# Fitting a helical minibinder to YtcD

The site on YtcD, a putative bacterial HTH-type transcriptional regulator, poses a problem of mixed chemistry. Nonpolar side chains lie beside exposed backbone and positively charged residues, so a binder must cover greasy surface while compensating the polar groups it pulls out of water.

Target sequence: MDMPTPPDAASADCRGVSEILNRVGDKWTMQVVVALRDRPRRFNELKRQVAGISQQMLTRTLKTLERDGMVERTVCATTPPQVEYALSELGHSLSEPVRQLAQWAVTHLATIHDNRLRYDTNR

Starting 91-residue minibinder: GLEEERRGLVRDLRAFNRRHDARNAEVNAIARELRRLDRQGAAGAPAVRRLLRRLIAVQQILVALSFAILALLILIRQVSRRIARQRRRNH

All structures here are computed rather than measured, so every effect on binding is a prediction. Each trial makes one or two substitutions in the running best and is compared with it.

## The polar patch and the central helix contacts

Trial 1 makes N17E in the binder's first helix, and the modelled interface deteriorates. N17 hydrogen-bonds to target K27. Glutamate might seem a natural partner for lysine, but the variant cannot be placed reliably, which leaves the cause unclear. The starting design remains the running best.

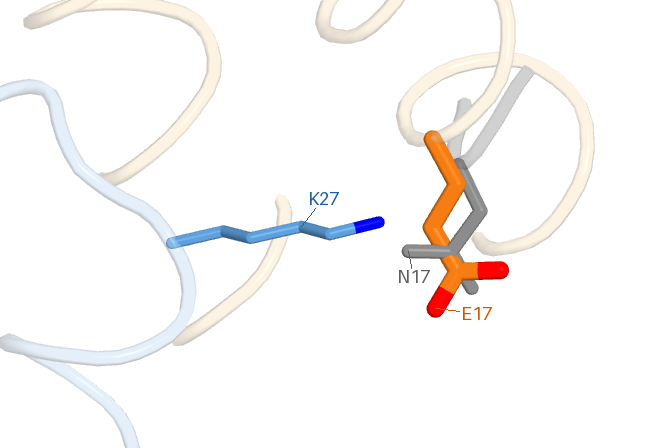
N17E beside target K27, with the old side chain gray, the new one orange and target residues blue. Only one of the repeated predictions is pictured each time, with dashes for its possible hydrogen bonds; the text follows the consensus of the predictions, so the two can differ.

Trial 2 tests I56T in the second helix, and the modelled interface deteriorates. I56 rests against target C14, V17 and S18. No dependable pose emerges for the variant, but the smaller, more polar threonine probably covers this patch less well.

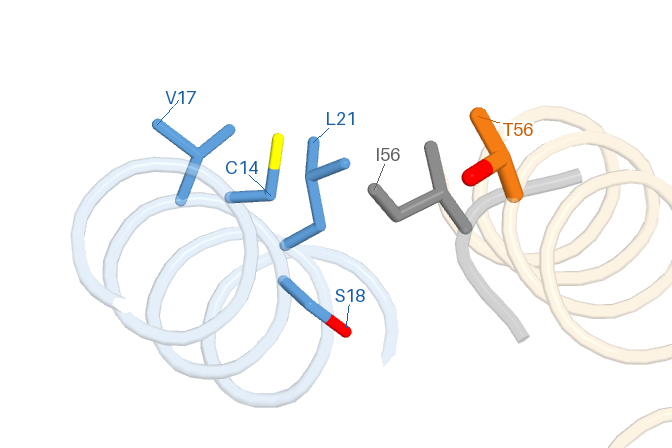
I56T with target C14, V17, S18 and L21.

Trial 3 combines I56E with S66F, and the modelled interface deteriorates sharply. Binder S66 hydrogen-bonds to the backbone of target V24 and lies against G25 and K27. A bulky ring may crowd that space, while glutamate puts charge on a largely nonpolar patch. The variant's placement is uncertain, and the two effects cannot be separated here.

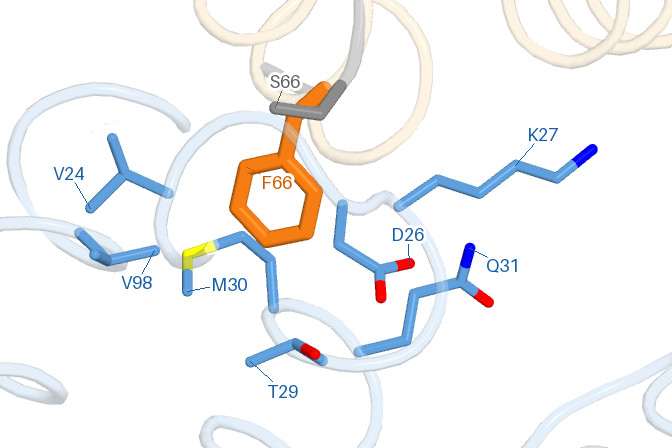
S66F, with the variant overlaid on the earlier pose, near target V24, D26, K27 and M30.

## Around target G25

With L62M in trial 4, the modelled interface improves. Both side chains lie against target G25, so the contacts alone do not explain the gain. Flexible methionine may settle more closely over the backbone that glycine leaves exposed. L62M is carried forward.

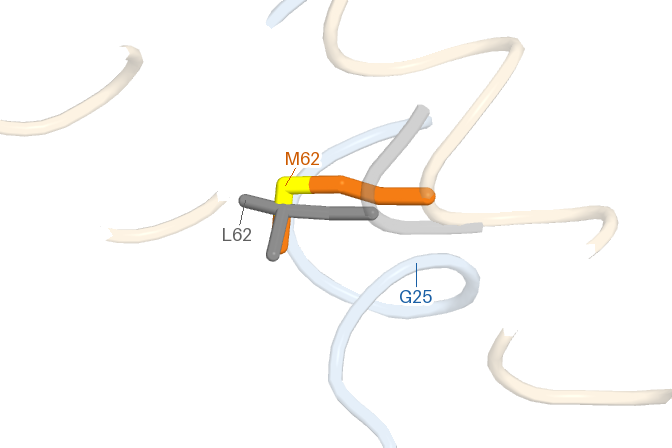
L62M beside target G25.

Trial 5 introduces V27K and S66V, and the modelled interface improves greatly. Binder V27 has no consistent partner, whereas the new lysine hydrogen-bonds to target N22. Binder V66 gives up serine's hydrogen bond but packs against target D26 and M30 as well as G25 and K27. Either the added polar link or the broader packing could be responsible, and both substitutions join the running best.

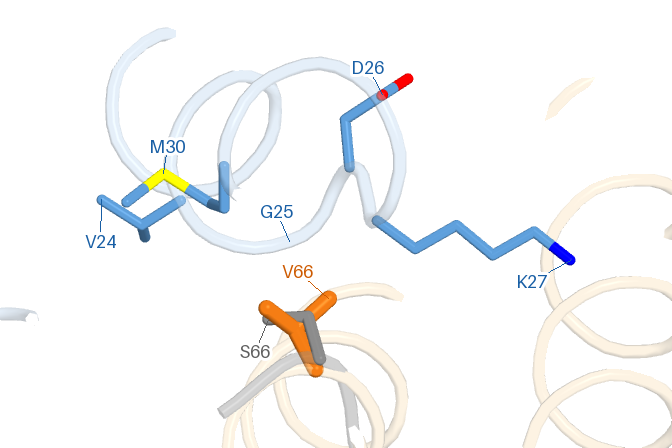
S66V among target V24, G25, D26, K27 and M30.

## The binder's loop and flanking helices

Trial 6 pairs G41N with I56K, and the modelled interface deteriorates. Binder position 41 loses its backbone hydrogen bond to target T5, and K56 only grazes target V17 and L21 in place of isoleucine's packing. Binder L52 also leaves target S11, C14 and R15. A new hydrogen bond from binder Q59 to target N22 apparently cannot offset these losses.

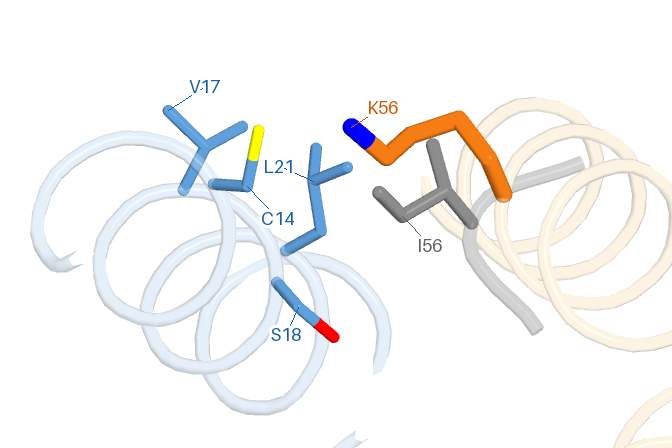
I56K with target C14, V17, S18 and L21.

After N17H and A43G in trial 7, the modelled interface is essentially unchanged. H17 keeps the hydrogen bond to target K27 and adds packing against K27 and W28. G43 trades alanine's glancing contacts for a backbone hydrogen bond to target T5. The extra contacts bring no clear predicted benefit, and neither substitution is kept.

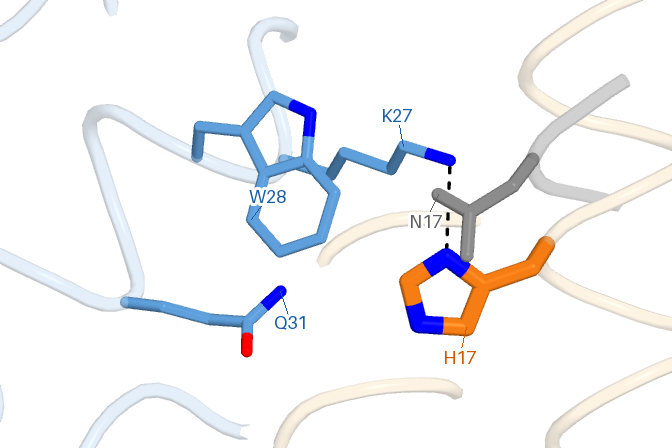
N17H near target K27, W28 and Q31.

## Along the binder's second helix

Trial 8 makes D21E and F67N, and the modelled interface deteriorates. Binder E21 preserves aspartate's salt bridge to target K27. Binder F67 covers target L101, A102 and A105, but asparagine reaches only L101. Lost nonpolar packing is the likelier cause, although neither substitution is tested alone.

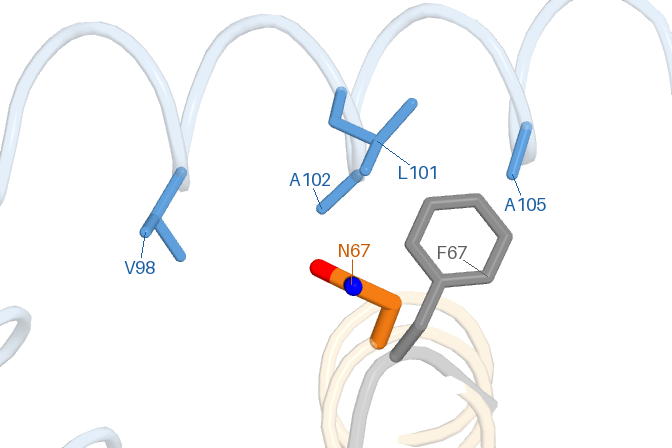
F67N facing target V98, L101, A102 and A105.

Q60F and L70R come together in trial 9, where the modelled interface deteriorates badly. F60 turns a marginal contact with target L21 into packing, and R70 lies against target V34 and A102 instead of Q31. Binder V63 loses target G25, and binder I74 loses target A102. Arginine's charge may be costly among nonpolar neighbours, or the two larger side chains may disturb the helix's fit.

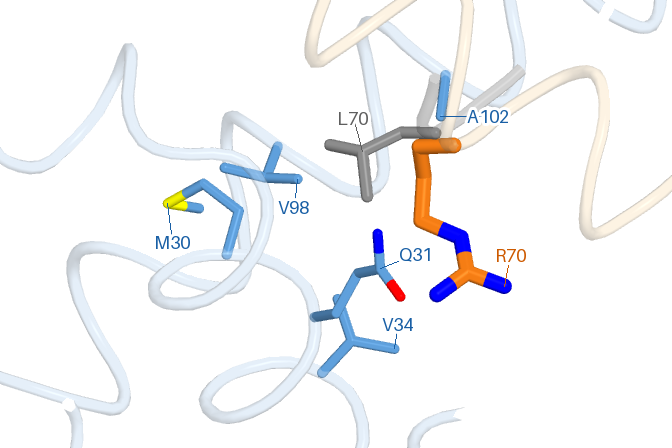
L70R among target M30, Q31, V34, V98 and A102.

Trial 10 tests I56E alone, and the modelled interface deteriorates. Packing against target C14, V17 and S18 disappears, glutamate finds no lasting partner, and the binder shifts. Binder Q59 gains a hydrogen bond to target N22 as binder K27 loses its own, and binder L52 parts from target S11 and C14. Together with the threonine and lysine variants, this suggests that position 56 needs a hydrophobic side chain.

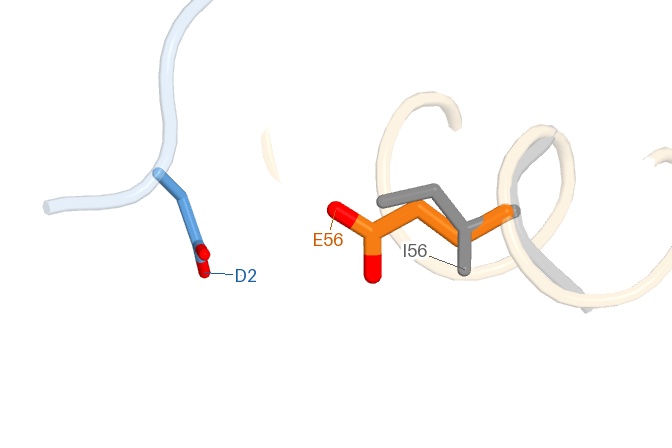
I56E, with the old binder overlaid on the new pose and target D2 drawn.

## From the target's N-terminal loop to the centre

In trial 11, G44Y leaves the modelled interface about level. Glycine's backbone hydrogen bond to target T5 gives way to tyrosine packing against T5, P6 and P7. Aromatic rings often sit well on proline, but here the exchange seems even, and the running best keeps glycine.

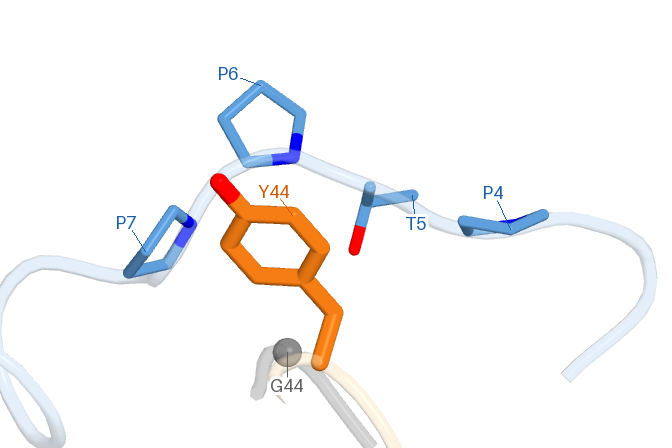
G44Y alongside target P4, T5, P6 and P7.

Trial 12 makes V66K, and the modelled interface deteriorates severely. Valine nestles against target G25, D26, K27 and M30, while the lysine variant has no trustworthy pose. A long, charged side chain probably fits poorly so close to the backbone, and target K27 may repel it.

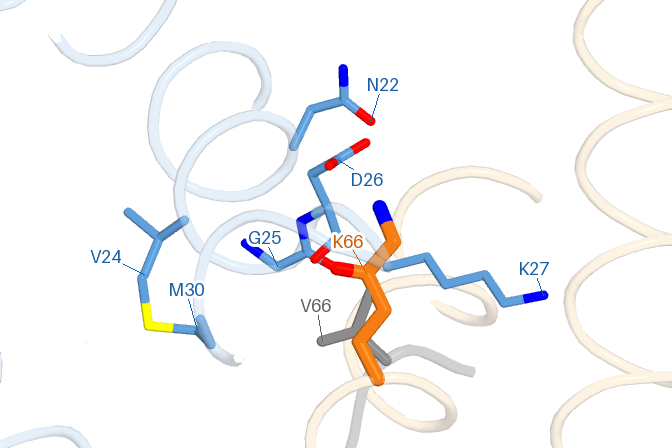
V66K near target N22, V24, G25, D26, K27 and M30.

With A43R and L70H in trial 13, the modelled interface deteriorates. A43 brushes target T5, P7 and R15, and arginine brushes only R15, a like charge. H70 exchanges leucine's contact with target Q31 for V34, V98 and A102. As in trial 9, a polar group at position 70 may be unwelcome among these nonpolar residues, though the loop substitution could also contribute.

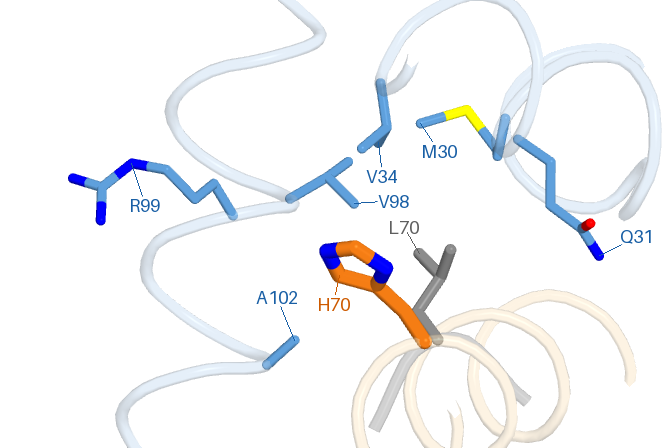
L70H with target Q31, V34, V98 and A102.

Trial 14 combines N17D and M62K, and the modelled interface deteriorates. D17 turns the hydrogen bond to target K27 into a salt bridge, and K62 still lies against target G25. Binder I69 loses its packing against target K27, while binder L70 gains target M30. The contacts give no clear explanation, but the cost of stripping water from the new charges may outweigh the salt bridge.

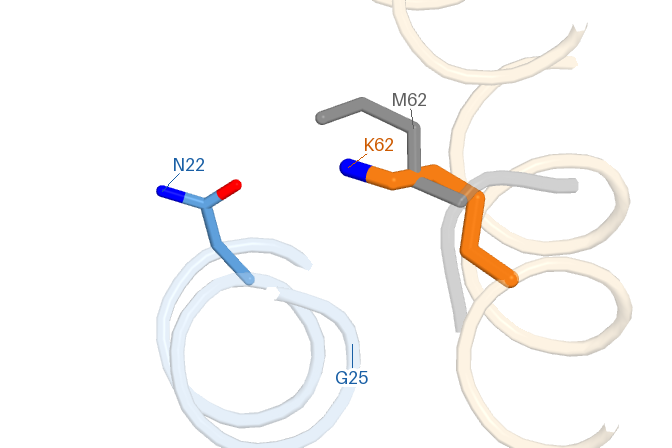
M62K beside target N22 and G25.

## The flanks at target R15 and A102

Trial 15 brings L34I and A71V, and the modelled interface improves. L34 has no regular target contact, whereas I34 just reaches target R15. A71 only skims target A102 and V106, while the larger valine packs against A102. The backbone of binder A43 also gains hydrogen bonds to target T5 and R15. Fuller packing, a better seated loop or both may explain the result, and the pair is carried forward.

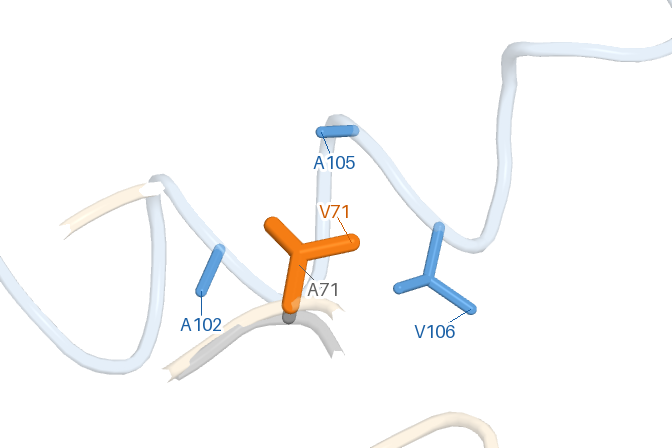
A71V facing target A102, A105 and V106.

Trial 16 makes H20Q and V48Y, and the modelled interface deteriorates steeply. Binder H20 hydrogen-bonds to the backbone of target G25 and K27 and packs against D26 and K27. Glutamine retains only the G25 bond and the K27 packing. Y48 replaces valine's faint contact with target R15 by a hydrogen bond, but binder A43 loses its bonds to target T5 and R15. The damage could come from losing histidine's fit, from tyrosine unsettling the loop, or from both.

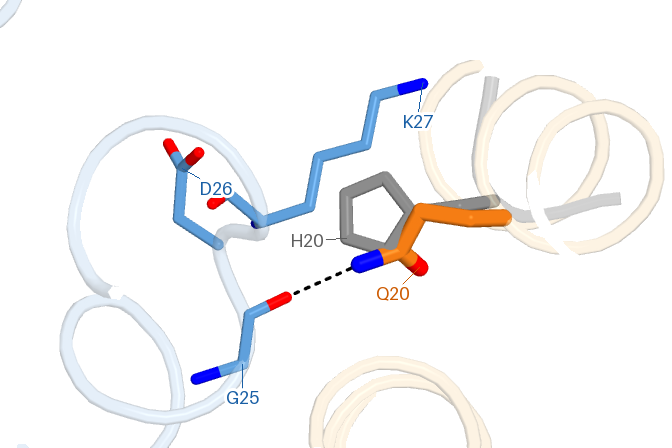
H20Q against target G25, D26 and K27.

## The whole interface

The best design overall is the variant from trial 15, which carries V27K, L34I, L62M, S66V and A71V. Its modelled interface is greatly improved over the start and is predicted with confidence.

Final sequence: GLEEERRGLVRDLRAFNRRHDARNAEKNAIAREIRRLDRQGAAGAPAVRRLLRRLIAVQQIMVALVFAILVLLILIRQVSRRIARQRRRNH

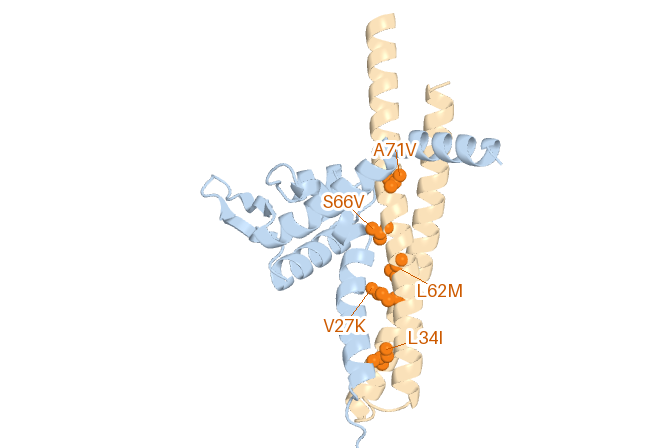
The final complex, with the target pale blue, the binder pale orange and side chains that differ from the start as orange spheres.

The predictions favor a largely hydrophobic face on the binder's second helix. L52 and I56 cover the patch around target C14, while M62, V63 and a compact V66 surround target G25. Binder F67, V71, I74 and L75 meet the target helix bearing A102 and V106, and leucine remains the preferred residue at binder position 70.

Around that face, the models favor specific polar partners: binder N17, H20 and D21 for target K27 and the adjoining backbone, binder K27 for target N22, binder Q59 for target S18, and binder D38 for target R15. The binder's loop holds target T5 through its backbone and tolerates some variation at positions 43 and 44.

The predictions argue against polar or charged residues at binder position 56, lysine at 66 and glutamate at 17. Less directly, the paired trials caution against a large ring at 66, polar residues at 67 and 70, aspartate at 17 with lysine at 62, and replacing H20 while enlarging position 48.